The target is an anti-sigma factor antagonist from Pseudonocardiaceae bacteria. The site in question is mostly helical, with a few loop residues alongside, and the binder is a nanobody, whose variable loops are called CDR1, CDR2 and CDR3.

Target sequence: MRSTDPNTLTSQSTPAAQPRPLDSHGMRIDTERRSGDVVVAHVSGEVDLLSAPELRQWVEQHTSAGNGLVIDLDGVGFLGSAGLSVLAELSEKATNDKLAWAVVATKRVVLRPLEATGLVSQMPVHSDVDEAVKAVADTE

Starting nanobody: EVQLVESGGGQVETGGSLRLSCQASGSIRSIDNFAWFRQRPGKEREFVATIFLSVGMTTYGSSVKGRFTISRDNAKSTVYLQMNSLKPEDTAVYYCYAYTVTRDSWGQGTQVTVSS

Backbone model:
Amino acid sequence: MRSTDPNTLTSQSTPAAQPRPLDSHGMRIDTERRSGDVVVAHVSGEVDLLSAPELRQWVEQHTSAGNGLVIDLDGVGFLGSAGLSVLAELSEKATNDKLAWAVVATKRVVLRPLEATGLVSQMPVHSDVDEAVKAVADTE
Amino acid sequence: EVQLVESGGGQVETGGSLRLSCQASGSIRSIDNFAWFRQRPGKEREFVATIFLSVGMTTYGSSVKGRFTISRDNAKSTVYLQMNSLKPEDTAVYYCYAYTVTRDSWGQGTQVTVSS
């Protein structure tokens, strides 16, 4: 039995052409699971026409599980109408399905468009994630 | 820059209807959403309705939901507020508003007066 193989040049030294997923479109969602069956989305970057579908998909994946949701927007640098429409749809779904949820937002770049569209008065907005998680968990 | 001109205000009896219009001009392609706000006598300006231009979705303040409808024409240069089943508490100056990333644009306002 021959145990010697020729050396093969591996392609594992792939150029660092993409240190991040391109499908993030300038947005990233980090999922955190908390006590009380609360799932937190830590959203960062830009929520616009190209990235909002990923936020919508995240929401759809986590609203069908029967858990509470917290959407942390304090890492967001731009919130456009496509992202606002996802939040508006979630607000309506939460009312209709009695979903426990909250938003974390403290920065003007997020609060200004929420105020401009009236969404700030249609959703529970908190100033930090721990407070939001407690509020959502207590609604059970 | 975006300029907004409202029209359609006036006086109407309780239970009546009015349709407000807002004509936008200038850099209208920079607008992300249109909204209507109102300022009732002695109160702060409050949200009435918005339309999200990218998806056509609408939202409403709780005091007007079911009675008011925001819409726009296909050219996206004119926004309307259809106000039905008007009540005396709807008496206010109504402002058209356009949101862009860089700044807010406000109309001059149009008076709506609902008499008993």

Residues are numbered sequentially along each chain, not by an antibody scheme. All structures and binding outcomes here are computed, and none is measured.

The site spans target residues Phe78 to Glu92 and Arg112 to Gln122. At the start, the nanobody's CDR2 lies against the target's Leu84, Ser85, Ala88 and Thr117, while CDR3 meets Phe78, Arg112, Pro113 and Ala116. Each trial edits the template, the best nanobody so far.

## Trial 1: positions 52, 54 and 101

Phe52Leu, Ser54Glu and Val101Tyr together come out ahead in the prediction and become the template. In CDR2, the smaller Leu52 keeps the target's Leu84 and Thr117, trading Ser85 and Ala88 for Ser81. Glu54, like the serine, only grazes the target. In CDR3, Tyr101 offers the target's Phe78 an aromatic partner in place of valine, though no edit can be credited alone.

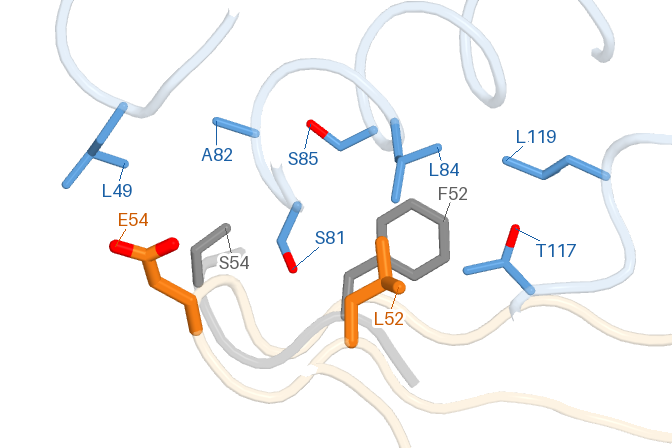
Phe52Leu and Ser54Glu near the target's Ser81, Leu84 and Thr117, with old side chains gray, new ones orange and target residues blue. Here and below, any dashes link polar atoms that lie close in one sampled model; some don't hold up in repeat predictions, and the text doesn't count them.

## Trial 2: positions 52, 54 and 57

With Leu52His, Glu54Asp and Met57Phe, all in CDR2, computed binding drops sharply. No reliable complex emerges, so only the old contacts offer clues. Polar histidine may suit the target's Leu84 poorly, and a rigid ring may not fit where flexible Met57 lies on the target's Ser85 and Ala88.

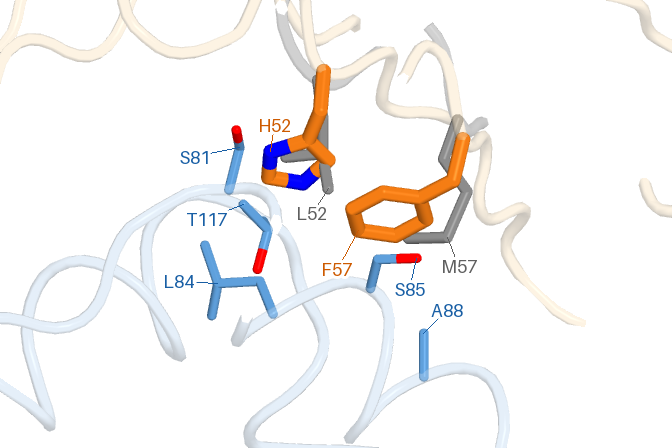
Leu52His and Met57Phe beside the target's Leu84, Ser85 and Ala88.

## Trial 3: positions 52 and 99

Leu52Ile with Tyr99Pro scores far below the template, and the nanobody's placement becomes uncertain. Proline removes the CDR3 ring that covers the target's Arg112, Pro113 and Ala116, and it constrains the backbone. Isoleucine's earlier branch could also disturb packing against the target's Leu84.

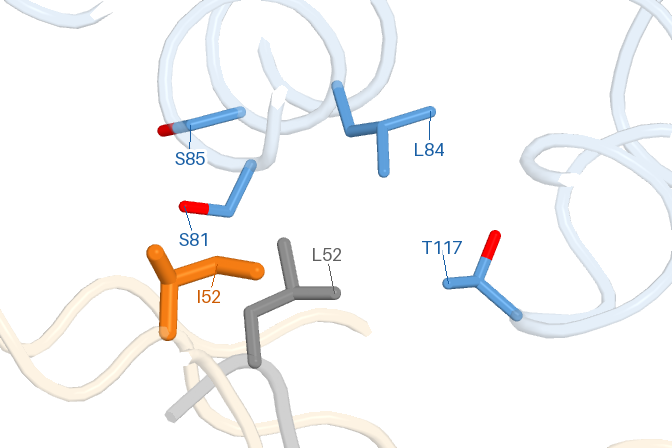
Leu52Ile near the target's Ser81, Leu84 and Thr117.

## Trial 4: positions 52, 54 and 99

The calculation strongly disfavors Leu52Arg, Glu54Ile and Tyr99Arg, and settles on no dependable arrangement. The arginines would bring positive charge to two packing positions, one beside the target's greasy Leu84 and the other beside its already positive Arg112.

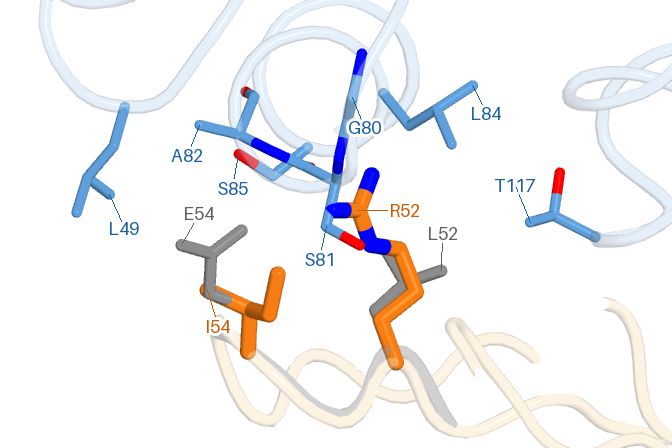
Leu52Arg and Glu54Ile, overlaid on the template's pose, near the target's Leu49, Ser81 and Leu84.

## Trial 5: positions 50, 52, 99 and 101

Thr50Ser, Leu52Gly, Tyr99Phe and Tyr101Leu are predicted to impair binding severely, leaving no trustworthy pose. The CDR2 edits strip away carbon that rests on the target's Leu84 and Thr117, while Leu101 removes the ring next to its Phe78. Lost packing is a plausible cause.

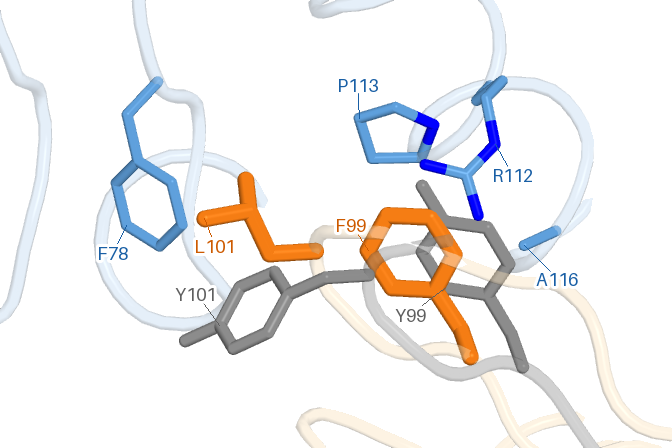
Tyr99Phe and Tyr101Leu by the target's Phe78, Arg112 and Pro113.

## Trial 6: positions 33 and 99

Computed binding goes up with Asn33Ile and Tyr99Phe, and both carry forward. In CDR1, position 33 exchanges a hydrogen bond to the target's Ala116 backbone for packing on Thr117. Phe99 covers the same patch as tyrosine, suggesting that the hydroxyl is dispensable. Elsewhere, the nanobody's Thr59 and Thr100 regain hydrogen bonds, and its Tyr101 reaches the target's Leu79.

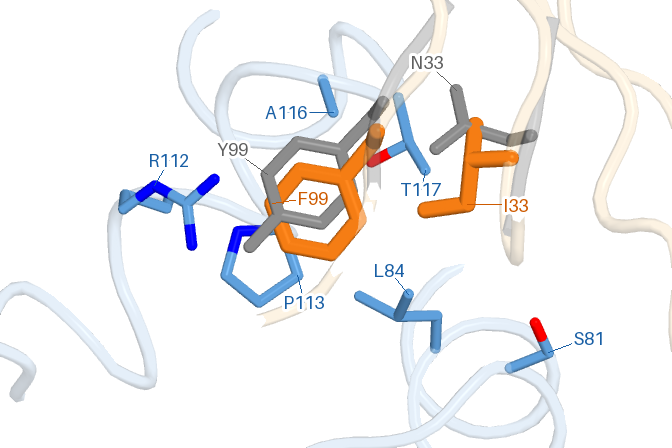
Asn33Ile and Tyr99Phe near the target's Arg112, Pro113, Ala116 and Thr117.

## Trial 7: positions 57, 97, 100 and 104

Met57Ile, Tyr97Asn, Thr100Trp and Asp104Glu fall far behind in the prediction. Ile57 and Asn97 merely brush the target, where their longer predecessors lie against Ser85, Ala88 and Ala116. Position 100 loses its backbone hydrogen bond to the target's Arg112. Glu104 preserves the salt bridge to that arginine, so the damage probably lies elsewhere.

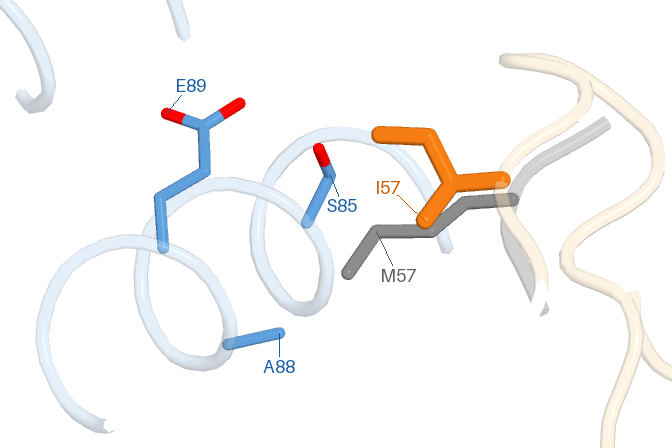
Met57Ile beside the target's Ser85, Ala88 and Glu89.

## Trial 8: positions 50, 99 and 101

Thr50Leu, Phe99Met and Tyr101Ile send computed binding steeply down, with no credible complex. Both CDR3 rings disappear, along with the hydroxyl that Tyr101 offers the target's Leu79 backbone. Leucine also cannot reproduce Thr50's side-chain hydrogen bonding near the target's Ala116.

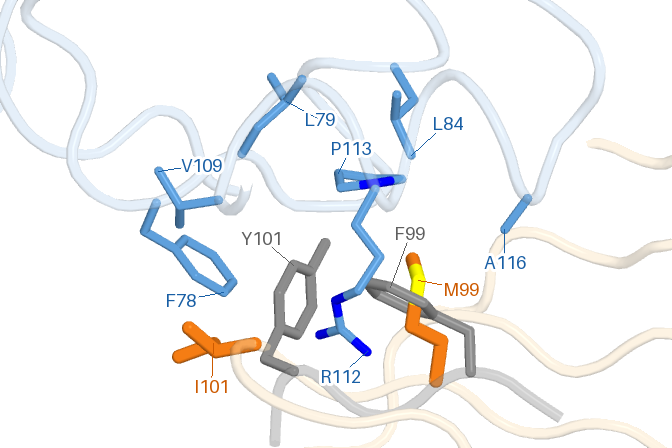
Phe99Met and Tyr101Ile among the target's Phe78, Leu79, Arg112 and Pro113.

## Trial 9: positions 35 and 101

Ala35Leu plus Tyr101Phe scores well below the template, and the pose is unresolved. Phenylalanine keeps the ring but has no hydroxyl for the target's Leu79 backbone. Alternatively, leucine may be too bulky where CDR1's small Ala35 skims the target's Ala116.

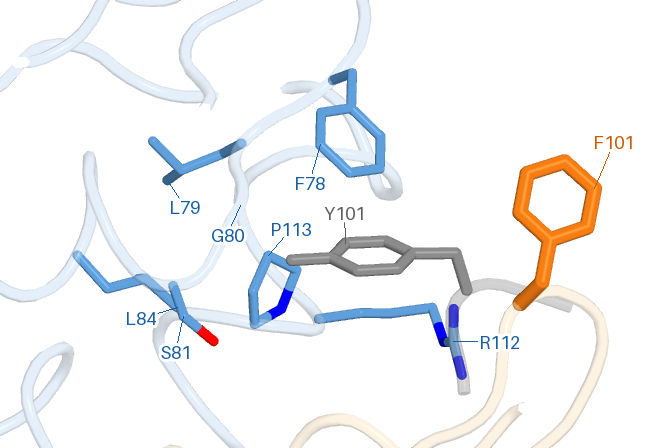
Tyr101Phe, overlaid on the template's pose, near the target's Phe78, Leu79 and Pro113.

## Trial 10: positions 52, 59, 97 and 100

Leu52Ile, Thr59Lys, Tyr97Ile and Thr100Ile are heavily disfavored by the calculation. Lys59 gains a salt bridge to the target's Glu92 but gives up threonine's hydrogen bond to the Thr117 backbone. Ile52 retains only glancing contacts, and positions 97 and 100 let go of the target. The new charge pair apparently cannot repay these losses.

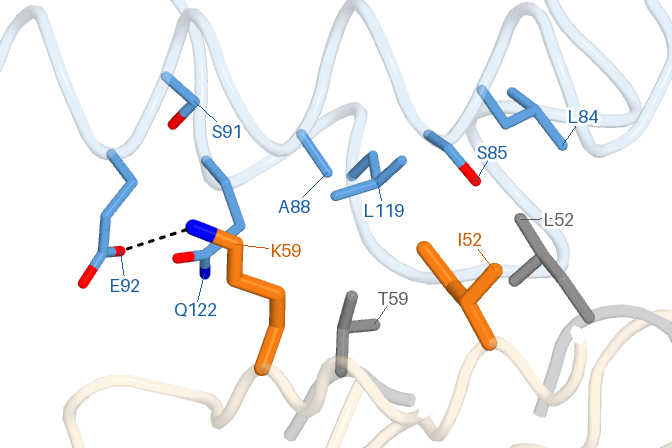
Leu52Ile and Thr59Lys near the target's Leu84, Ala88, Glu92 and Gln122.

## Trial 11: positions 32, 33 and 53

Asp32Leu, Ile33Asn and Leu53Ile are predicted to improve binding, giving a new template. Where aspartate hardly meets the target, Leu32 settles on Ser81 and Leu84, a sensible home for a nonpolar side chain. Asn33 recovers its bond to the target's Ala116 backbone while still touching Thr117. Position 53 makes no lasting contact either way.

Elsewhere, the nanobody's Glu54 and Tyr97 gain hydrogen bonds to the target's Ser81 and Arg112, respectively, and its Lys65 pairs with the target's Glu92. The bonds from its Thr59 and Thr100 lapse.

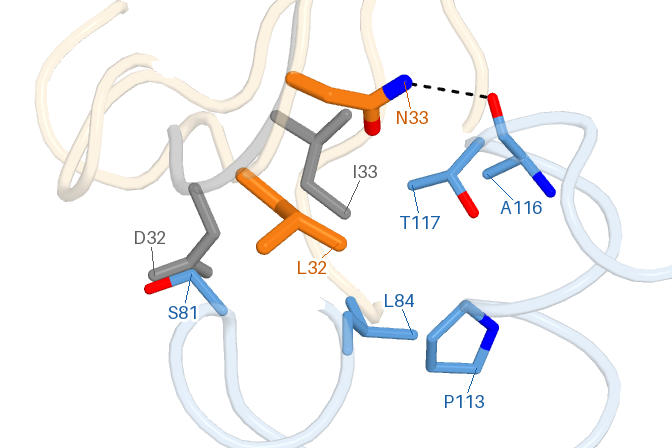
Asp32Leu and Ile33Asn against the target's Ser81, Leu84, Ala116 and Thr117.

## Trial 12: positions 32, 33 and 99

Leu32Ile, Asn33Asp and Phe99Glu come out far behind in the prediction, without a convincing pose. Aspartate lacks the amide that can donate a hydrogen bond to the target's Ala116 backbone. Glu99 might seem a match for the target's Arg112, but it sacrifices the ring that also covers nonpolar Pro113 and Ala116.

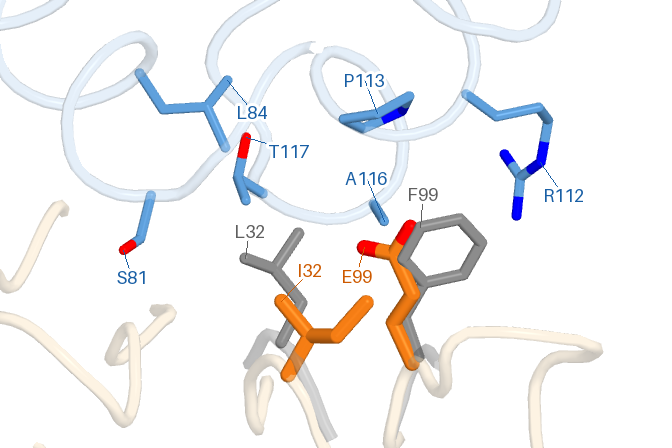
Leu32Ile and Phe99Glu, overlaid on the template's pose, near the target's Leu84, Arg112 and Pro113.

## Trial 13: positions 55 and 99

Predicted binding falls a long way with Val55Leu and Phe99Val, and no clear placement survives. Valine is probably too short to span the target's Arg112, Pro113 and Ala116, although the larger Leu55 could also crowd its Ser81.

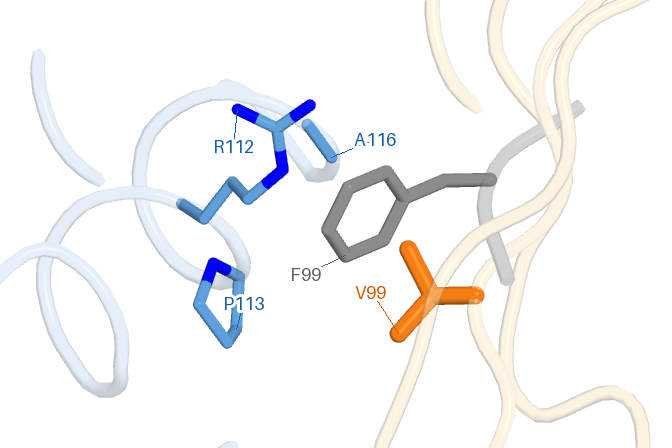
Phe99Val by the target's Arg112, Pro113 and Ala116.

## Trial 14: positions 35, 52 and 101

Ala35Met, Leu52Val and Tyr101Leu score far below the template and yield no reliable complex. Position 35 again grows beside the target's Ala116, while position 52 shortens near Ser81. Leu101 lacks both the ring that meets the target's Phe78 and Pro113 and a hydroxyl for Leu79.

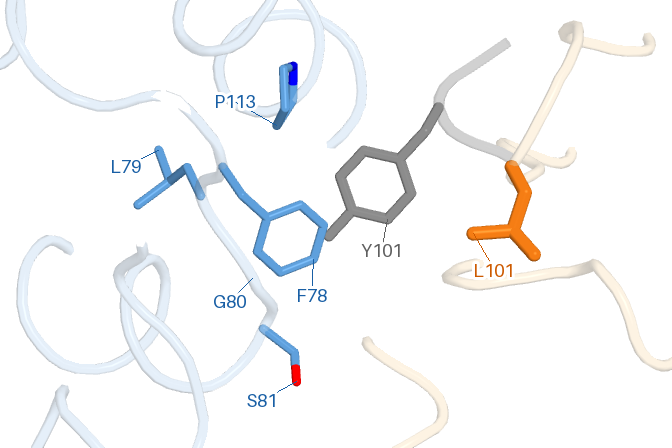
Tyr101Leu, overlaid on the template's pose, near the target's Phe78, Leu79 and Pro113.

## Trial 15: positions 57, 99, 100 and 103

The calculation favors Met57Lys, Phe99Tyr, Thr100Ser and Arg103Trp, and all four enter the template. Lys57 leaves the target's Ala88 but stays on Ser85 and forms a salt bridge with Glu92, which the nanobody's Lys65 releases. Lysine's long stem and charged tip suit that combination. Tyr99 keeps phenylalanine's contacts. Positions 100 and 103 have no steady partner before or after, so contacts do not explain any contribution from them.

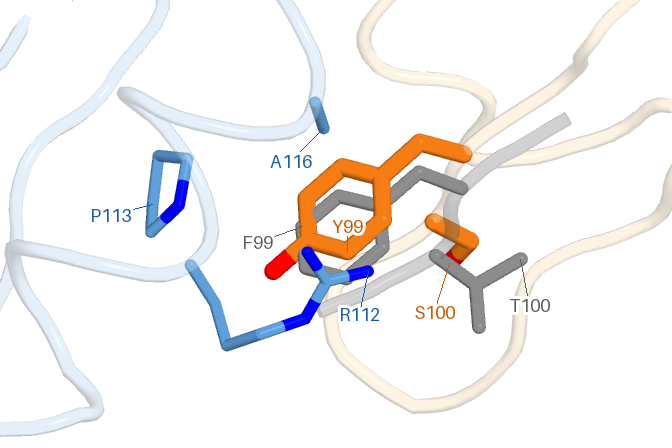
Phe99Tyr and Thr100Ser near the target's Arg112, Pro113 and Ala116.

## Trial 16: positions 32, 33 and 104

Leu32Phe, Asn33Leu and Asp104Tyr are predicted to impair binding greatly, and the pose becomes doubtful. Tyr104 cannot form aspartate's salt bridge with the target's Arg112, and Phe32 may crowd its Ser81 and Leu84. Leu33 forfeits the amide, though isoleucine was tolerated there earlier.

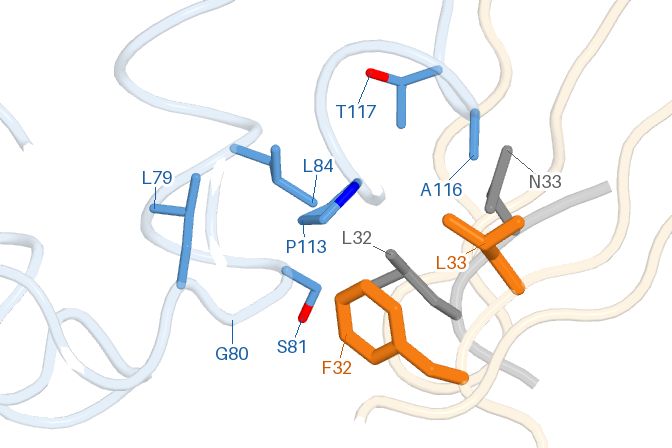
Leu32Phe and Asn33Leu beside the target's Ser81, Leu84, Ala116 and Thr117.

## Trial 17: positions 54 and 99

With Glu54Gln and Tyr99Trp, computed binding plunges and no firm pose remains. Neutral glutamine may hold the target's Ser81 less well than glutamate does. Tryptophan, though aromatic, may be too large for the patch around the target's Pro113 and Ala116.

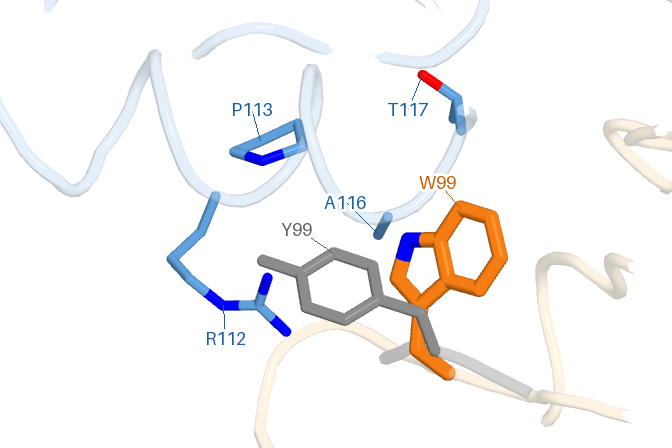
Tyr99Trp, overlaid on the template's pose, by the target's Arg112, Pro113 and Ala116.

## What the target wants

The best design is the one from trial 15, with a confidently modelled interface and predicted binding far above the start. Its net edits are Asp32Leu, Phe52Leu, Leu53Ile, Ser54Glu, Met57Lys, Thr100Ser, Val101Tyr and Arg103Trp.

Final nanobody: EVQLVESGGGQVETGGSLRLSCQASGSIRSILNFAWFRQRPGKEREFVATILIEVGKTTYGSSVKGRFTISRDNAKSTVYLQMNSLKPEDTAVYYCYAYSYTWDSWGQGTQVTVSS

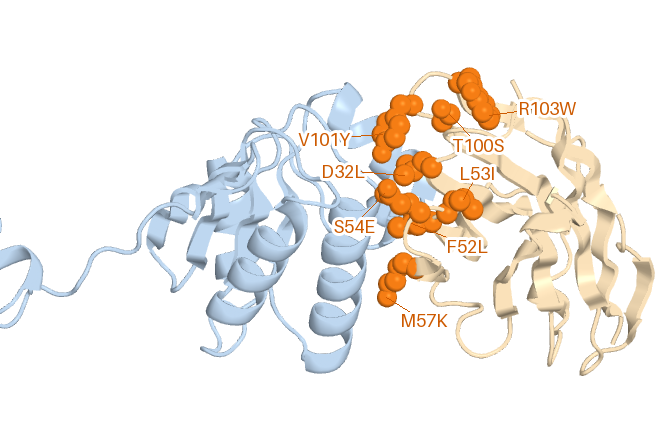
The whole final complex, with the target pale blue, the nanobody pale orange and side chains that differ from the start as orange spheres.

Because edits always came in groups, preferences at single positions are inferences. Around the target's Ser81 and Leu84, the predictions favor leucines at nanobody positions 32 and 52, with Val55 packing nearby and Glu54 bonding to Ser81. Lys57 supplies a long, positive partner for the target's Glu92.

Across the target's Arg112, Pro113 and Ala116, they favor tyrosine or phenylalanine at nanobody position 99, supported by Tyr97 and an acidic residue at 104. Tyr101 provides a ring for the target's Phe78 and a hydrogen bond to its Leu79 backbone. The nanobody's Asn33, Thr50 and framework Phe47 gather around the target's Thr117, and its Tyr60 backbone bonds to the target's Gln122.

The predictions disfavor designs that replace Leu52 or Tyr101, enlarge Ala35, shrink Tyr97, or put anything tried other than tyrosine or phenylalanine at 99. They also argue against buying a new salt bridge at the cost of established packing.